# Fitting a minibinder to a Scalindua protein

Our binder covers a mostly helical surface, where aromatic side chains lie among lysines, arginine and glutamate, with loops alongside. That surface belongs to a C_GCAxxG_C_C family protein from *Candidatus* Scalindua sp.

Here is the target: MSFPERAKDNYIKGFACAESILHAIRDEGIIGKFPDEVLKCSSGFGTGIGGSGGICGAITGSVMSIGLKYGRVDVNGHNKQTFEKVSEFLEGFQKRYHKQNCIDLTKTWREKGKFKTPERKKFCSAIVQFAASVLERIL

And here is the 64-residue minibinder we start from: MLERLERIRRKIETATEEEAEAVWDELFDANEEMIKNGPDLVEEVDELFLMMLDDFDPEDELDQ

Folding the sequences together gives this model.
Amino acid sequence: MSFPERAKDNYIKGFACAESILHAIRDEGIIGKFPDEVLKCSSGFGTGIGGSGGICGAITGSVMSIGLKYGRVDVNGHNKQTFEKVSEFLEGFQKRYHKQNCIDLTKTWREKGKFKTPERKKFCSAIVQFAASVLERIL
Amino acid sequence: MLERLERIRRKIETATEEEAEAVWDELFDANEEMIKNGPDLVEEVDELFLMMLDDFDPEDELDQ
Repeated sequence: MSFPERAKDNYIKGFACAESILHAIRDEGIIGKFPDEVLKCSSGFGTGIGGSGGICGAITGSVMSIGLKYGRVDVNGHNKQTFEKVSEFLEGFQKRYHKQNCIDLTKTWREKGKFKTPERKKFCSAIVQFAASVLERIL
Repeated sequence: MLERLERIRRKIETATEEEAEAVWDELFDANEEMIKNGPDLVEEVDELFLMMLDDFDPEDELDQ
């Protein structure tokens, strides 16, 4: 099973978008070991940051993953590469999904009253899968 | 892929509610293939999702 397919399956199992990506990173060993606290930190990004319709968790989870590999803990550490990798991710994501916010990506589903359906969940699982495929090329 | 999407479009226009699940499956499979092969025909796939939502009501279920 590929890393993108793992992320998709994690979302289908019930993880939020960001959790799905971070769990797949750990399951597939993409970055190596990291503490479970990172997984807990991803949980609040569901449904566009705590259900607000903000930035899609597939994006925020991917940004967290980039930070795990390229990020810094010291203010004197380099941060330019991290920003460049995030920009590269967003450019790749934009090739399929022209919006970044959960509310915009799911606009028609919400307008039709169908946000809480298995089909919408499957639609969002495809967003997670694509984001993971972009992330895989970046990490 | 374009011919595949055209066939799906025709099924959306003619399918019954009992056939809707199979048409949803075909649409999701086509979208997955597009994602795996590199995004192409994005607007065409997105139009089909809009058509499905107009023609077939997904079953309401639990949320996240």

Nothing here is measured: every structure and every effect on binding is a computer's prediction. Each mutant is made from the best binder so far, which we call the working design.

## Mutant 1

We begin in the binder's second helix, with methionine in place of Phe28, whose ring rests against the target's Glu119, Lys122 and Phe123. Predicted affinity is far lower, and no reliable bound structure emerges. A flexible chain probably cannot replace that broad, flat face.

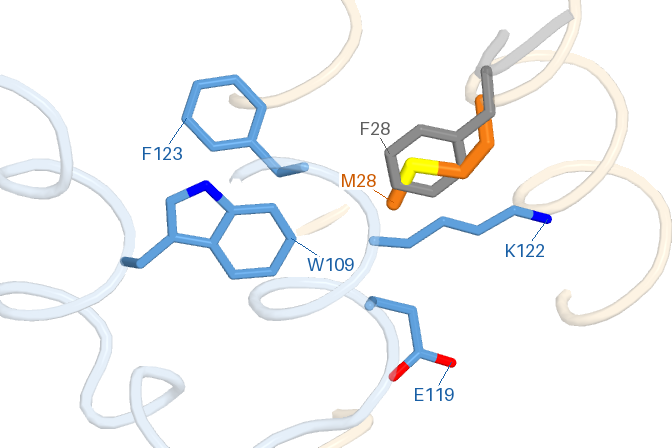
Methionine (new, orange) in place of Phe28 (old, gray), with target Trp109, Glu119, Lys122 and Phe123 (blue). Throughout, dashed lines are the polar contacts of just the one model drawn; the discussion ignores those that don't recur across predictions.

## Mutant 2

In the binder's tail, we put tryptophan in place of Glu59 and threonine in place of Gln64. The glutamate grazes target residues Lys116 through Glu119, and the glutamine grazes Gly14, Arg120 and Lys121. The pair has lower predicted affinity and an uncertain placement, which such faint contacts do not explain.

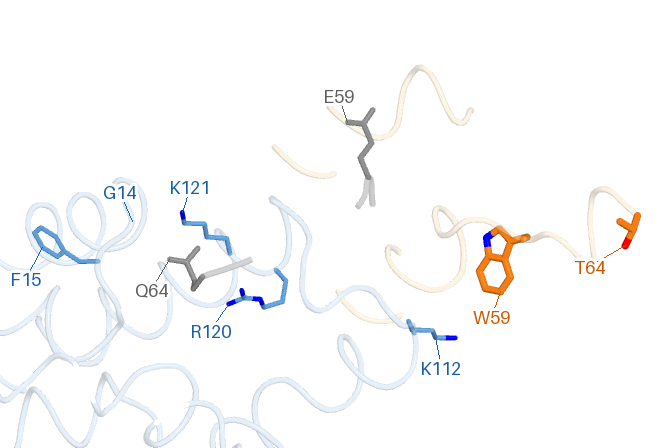
Tryptophan in place of Glu59 and threonine in place of Gln64, overlaid on the earlier pose near target Gly14, Arg120 and Lys121.

## Mutant 3

Next comes tyrosine in place of Asn31, a second-helix residue that hydrogen-bonds to target Arg96. Predicted affinity is higher, and this becomes the working design.

The tyrosine hydrogen-bonds to the target's Tyr97 and the backbone of Phe123, while lying against Phe123 and Ala126. The backbones of binder Met34 and Ile35 now bond to target Arg96, although binder Asp25 loses its salt bridge to target Lys122. A ring that both buries surface and carries a hydroxyl apparently makes the trade worthwhile.

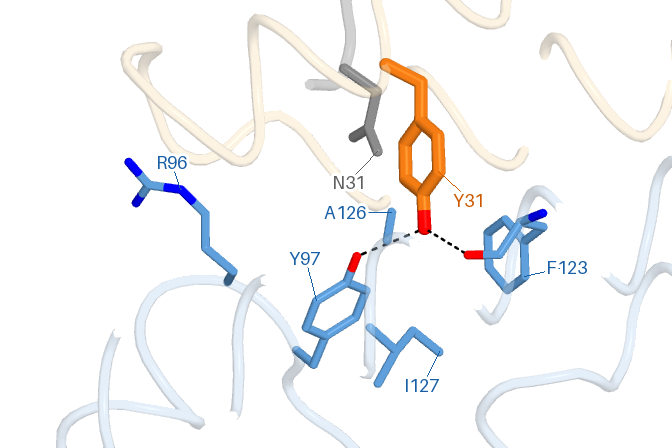
Tyrosine in place of Asn31, with target Arg96, Tyr97, Phe123 and Ala126.

## Mutant 4

One turn along, consider phenylalanine in place of Ile35, which nestles against target Arg96, Tyr97 and Phe130 and bonds to Arg96 through its backbone. We get much lower predicted affinity and no dependable pose. The ring may be too bulky for this spot.

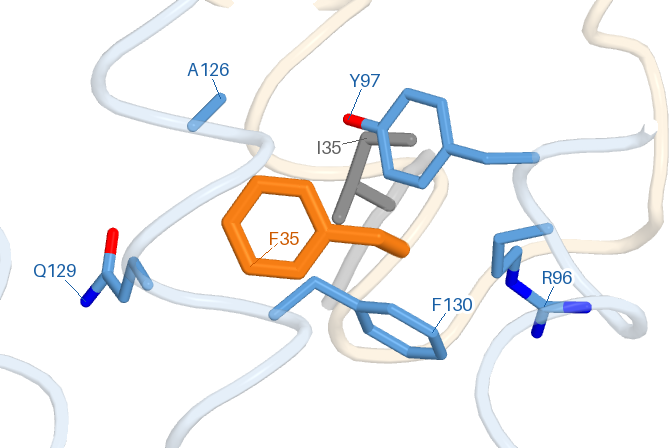
Phenylalanine in place of Ile35, with target Arg96, Tyr97 and Phe130.

## Mutant 5

Now we try arginine in place of Glu61, a tail residue touching target Pro118. Predicted affinity hardly moves, so glutamate stays. Arginine keeps that contact and adds a backbone-to-backbone hydrogen bond with target Lys116, seemingly of little net value.

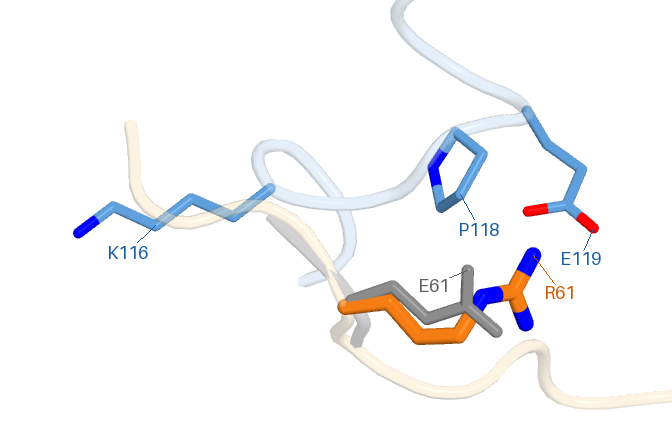
Arginine in place of Glu61, with target Lys116, Pro118 and Glu119.

## Mutant 6

This mutant combines arginine in place of Leu53 with lysine in place of Glu61. The leucine, in the third helix, contacts target Thr108, Trp109, Lys112 and Lys114; the glutamate meets Pro118. Predicted affinity is far lower, and the binder cannot be placed reliably. Since position 61 has already tolerated a positive charge, suspicion falls on burying arginine beside the target's lysines.

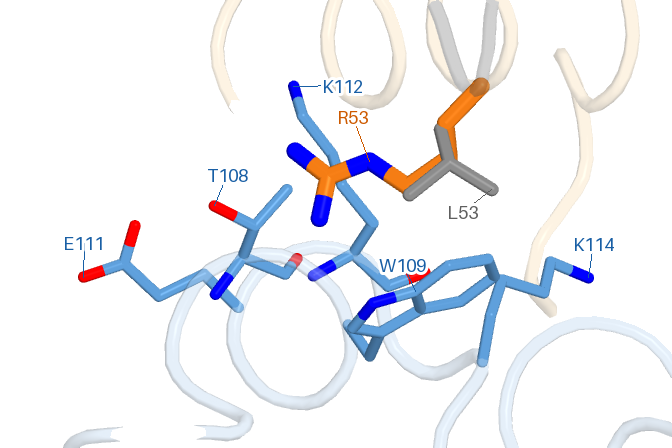
Arginine in place of Leu53, overlaid on the earlier pose near target Thr108, Trp109, Lys112 and Lys114.

## Mutant 7

Between the binder's second and third helices, we put histidine in place of Asp40, which hydrogen-bonds to target His98. The result is much lower predicted affinity. Histidine keeps the bond and leans on target Arg96 and His98, but binder Met34 and Gly38 lose their backbone bonds to Arg96, and binder Asp60 loses its salt bridge to target Lys114. Perhaps the ring nudges Arg96 out of position.

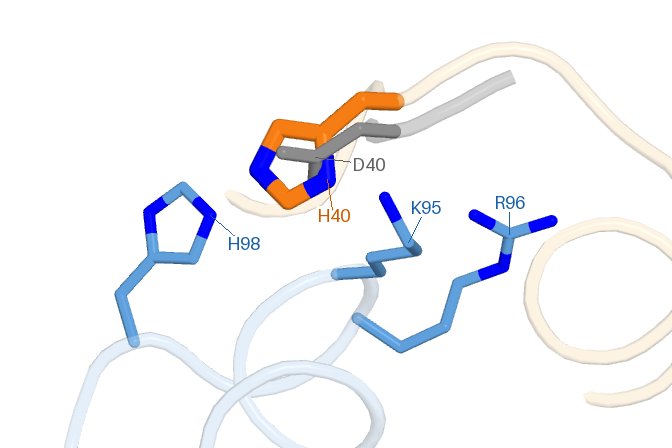
Histidine in place of Asp40, with target Lys95, Arg96 and His98.

## Mutant 8

What about aspartate in place of Glu61, the neighbor of target Pro118? Predicted affinity is about the same, and we keep glutamate. The shorter side chain has no lasting contact, suggesting that this one contributes little.

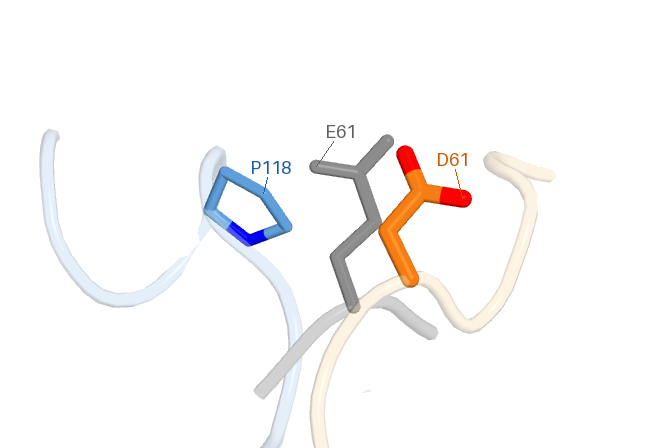
Aspartate in place of Glu61, with target Pro118.

## Mutant 9

Here we have lysine in place of Asp54 and arginine in place of Glu59. The third-helix aspartate forms a salt bridge with target Lys112, while the glutamate skims Thr117 and Pro118. Together they give lower predicted affinity. Both new residues only brush the target, and the salt bridges from binder positions 54 and 60 disappear. Added positive charge plausibly suits this lysine-rich edge poorly.

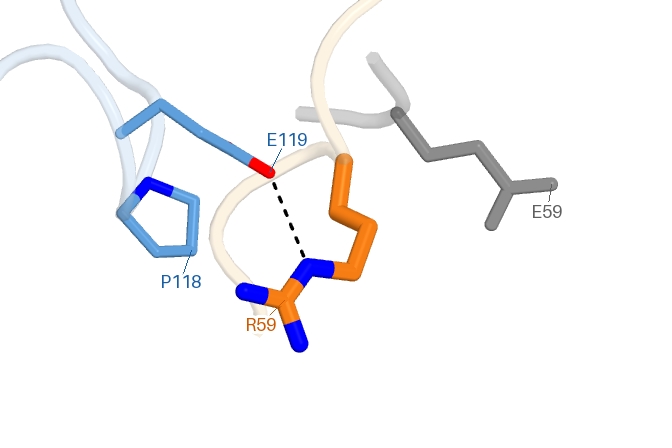
Arginine in place of Glu59, with target Pro118 and Glu119.

## Mutant 10

Take arginine in place of Tyr31 together with phenylalanine in place of Ile35. On the target, the tyrosine engages Tyr97, Phe123 and Ala126, and the isoleucine Arg96, Tyr97 and Phe130. Predicted affinity ends up far lower, without a trustworthy complex. Phenylalanine does that alone, so we cannot judge the arginine here.

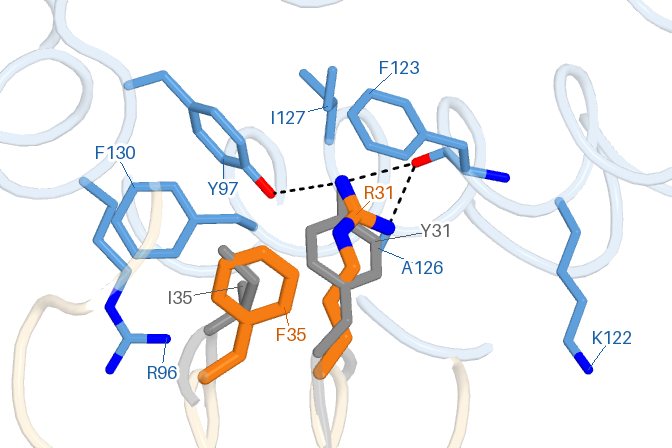
Arginine in place of Tyr31 and phenylalanine in place of Ile35, with target Arg96, Tyr97, Phe123 and Phe130.

## Mutant 11

In the third helix, we put methionine in place of Leu50, which touches target Thr108 and Lys112. With predicted affinity essentially unchanged, leucine remains. Methionine retains only the Thr108 contact, which may be all this position needs.

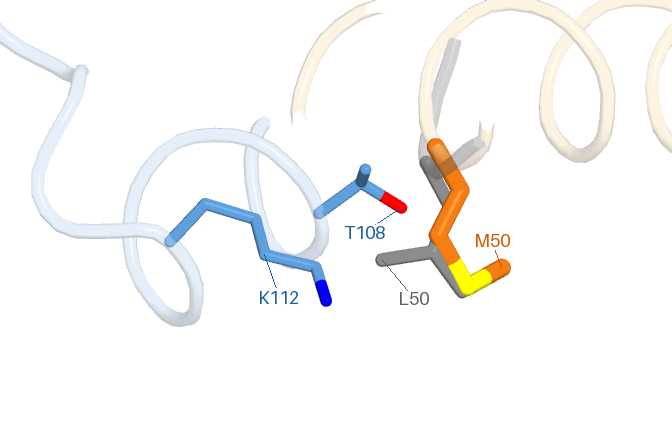
Methionine in place of Leu50, with target Thr108 and Lys112.

## Mutant 12

We pair leucine in place of Ile35 with lysine in place of Glu61. The isoleucine sits against target Arg96, Tyr97 and Phe130, the glutamate against Pro118. Predicted affinity holds roughly level, and neither mutation is kept. Leucine trades target Phe130 for Ala126, and lysine trades Pro118 for a backbone bond with Lys116. These look like even exchanges.

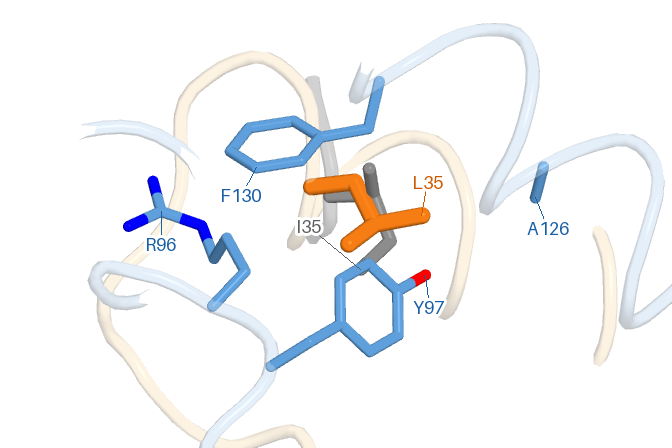
Leucine in place of Ile35, with target Arg96, Tyr97, Ala126 and Phe130.

## Mutant 13

Now the third helix takes histidine in place of Phe49 and glutamine in place of Leu53. Both original residues touch target Trp109; the phenylalanine also reaches Phe123, and the leucine Thr108, Lys112 and Lys114. Much lower predicted affinity follows, with no convincing pose. This patch probably needs nonpolar partners, though we cannot separate the mutations.

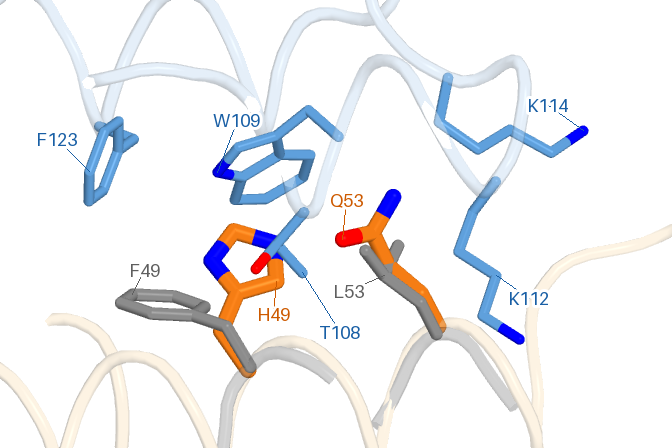
Histidine in place of Phe49 and glutamine in place of Leu53, overlaid on the earlier pose near target Thr108, Trp109 and Phe123.

## Mutant 14

Suppose we put arginine in place of Ile35, against target Arg96, Tyr97 and Phe130. Predicted affinity is far lower, and the binding geometry is unresolved. A long, positive side chain likely crowds the site and repels Arg96.

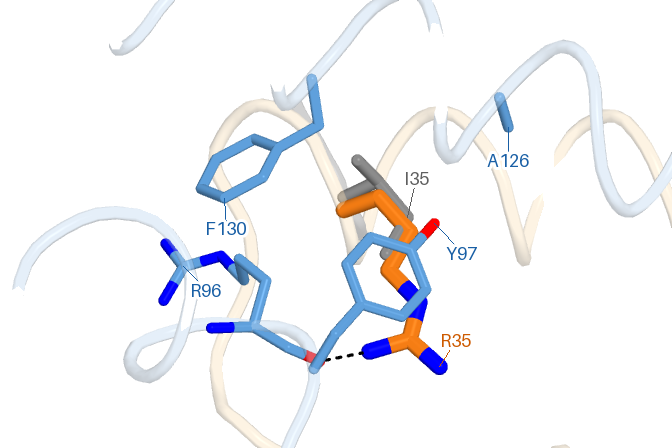
Arginine in place of Ile35, with target Arg96, Tyr97 and Phe130.

## Mutant 15

Next are methionine in place of Tyr31 and glutamate in place of Pro58. The tyrosine bonds to target Tyr97 and Phe123; the proline, in the tail, lies against target Lys114, Thr117 and Glu119. Predicted affinity comes out much lower, with no reliable structure. Losing the tyrosine's bonds, the proline's rigidity, or both could account for it.

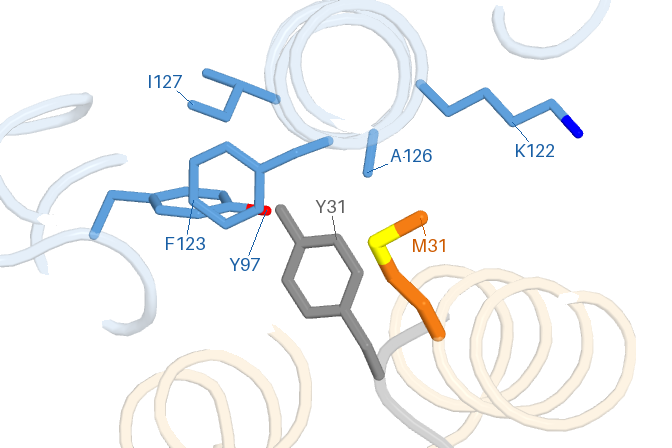
Methionine in place of Tyr31, with target Tyr97, Phe123 and Ala126.

## Mutant 16

Consider valine in place of Ile35, which contacts target Arg96, Tyr97 and Phe130. This gives higher predicted affinity, so valine joins Tyr31 in the working design. It still touches target Tyr97 and Phe130 and keeps the backbone bond to Arg96, without pressing against that arginine. Binder Asp40 also settles against target His98. The smaller side chain may let the neighboring loop seat more closely.

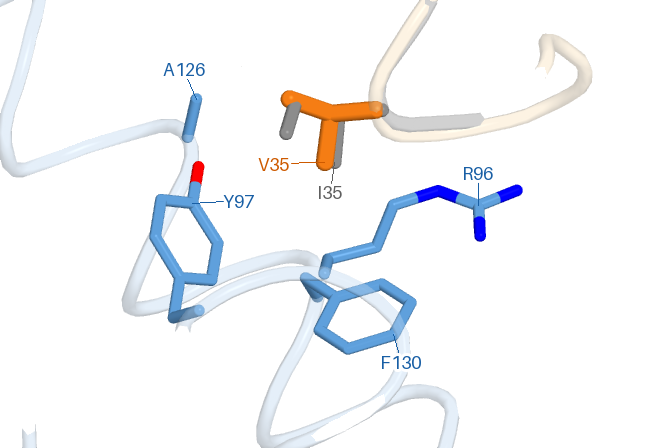
Valine in place of Ile35, with target Arg96, Tyr97 and Phe130.

## Mutant 17

We now test arginine in place of Tyr31 alone, replacing the partner of target Tyr97, Phe123 and Ala126. Predicted affinity is far lower, and no clear pose appears. Arginine can hydrogen-bond, but presumably cannot mimic the ring's fit.

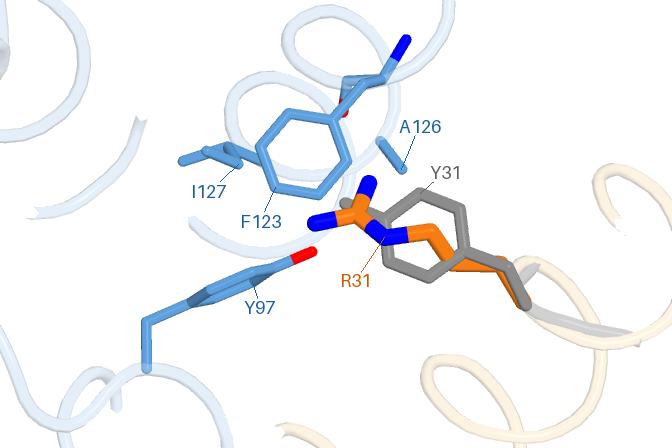
Arginine in place of Tyr31, overlaid on the earlier pose near target Tyr97, Phe123 and Ala126.

## Mutant 18

This mutant has aspartate in place of Glu32, which forms a salt bridge with target Lys8, and leucine in place of Phe49, which meets target Trp109 and Phe123. Its predicted affinity is lower. Both positions keep their partners, while binder Asp40 eases off target His98 and binder Gln64 picks up target Lys116. Smaller side chains may fit less snugly, but the contacts leave the cause open.

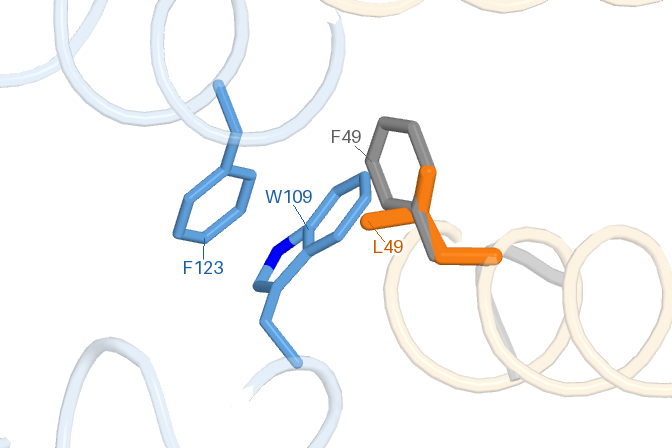
Leucine in place of Phe49, with target Trp109 and Phe123.

## Mutant 19

We put phenylalanine in place of Glu32, the partner of target Lys8, and isoleucine in place of Val42, a third-helix residue touching target Arg96 and Tyr97. Predicted affinity is higher, and both enter the working design. The ring lies against target Lys8, Lys122 and Ala126, and the isoleucine against Tyr97 and His98. Extra nonpolar contact probably outweighs the lost salt bridge, though neither mutation can claim the credit alone.

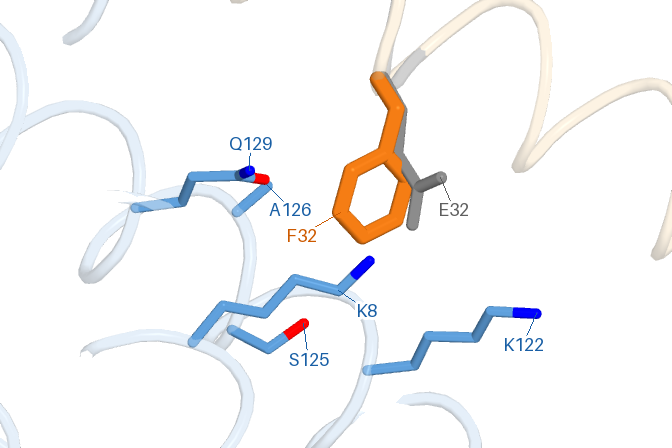
Phenylalanine in place of Glu32, with target Lys8, Lys122 and Ala126.

## What this target wants

The best design overall carries Tyr31, Phe32, Val35 and Ile42, and its predicted affinity is far higher than at the start, with a confidently modelled interface.

Here is its sequence: MLERLERIRRKIETATEEEAEAVWDELFDAYFEMVKNGPDLIEEVDELFLMMLDDFDPEDELDQ

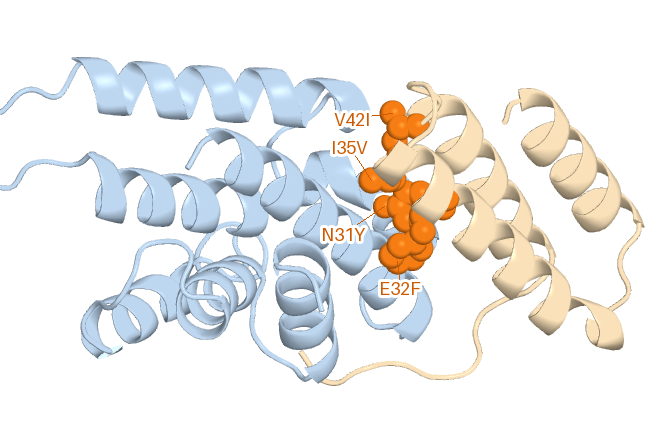
The final complex, with the target pale blue, the binder pale orange and the changed side chains as orange spheres.

On the binder's second helix, the predictions favor aromatic residues around target Phe123: phenylalanine at 28 and a hydrogen-bonding tyrosine at 31. Position 35 prefers a compact aliphatic side chain, with valine ahead of isoleucine. Phe32 and the third helix's Ile42 are favored as a pair.

Farther along, they favor nonpolar Phe49 and Leu53 against target Trp109, and an acidic residue at 54 facing target Lys112, although that evidence comes from double mutants. In the connecting loop, Asp40 suits target His98 while leaving the backbone bonds to target Arg96 intact. Binder positions 50 and 61 allow some freedom.

The predictions argue against methionine at 28, arginine at 31, bulk or positive charge at 35, histidine at 40, and polar side chains over the target's tryptophan.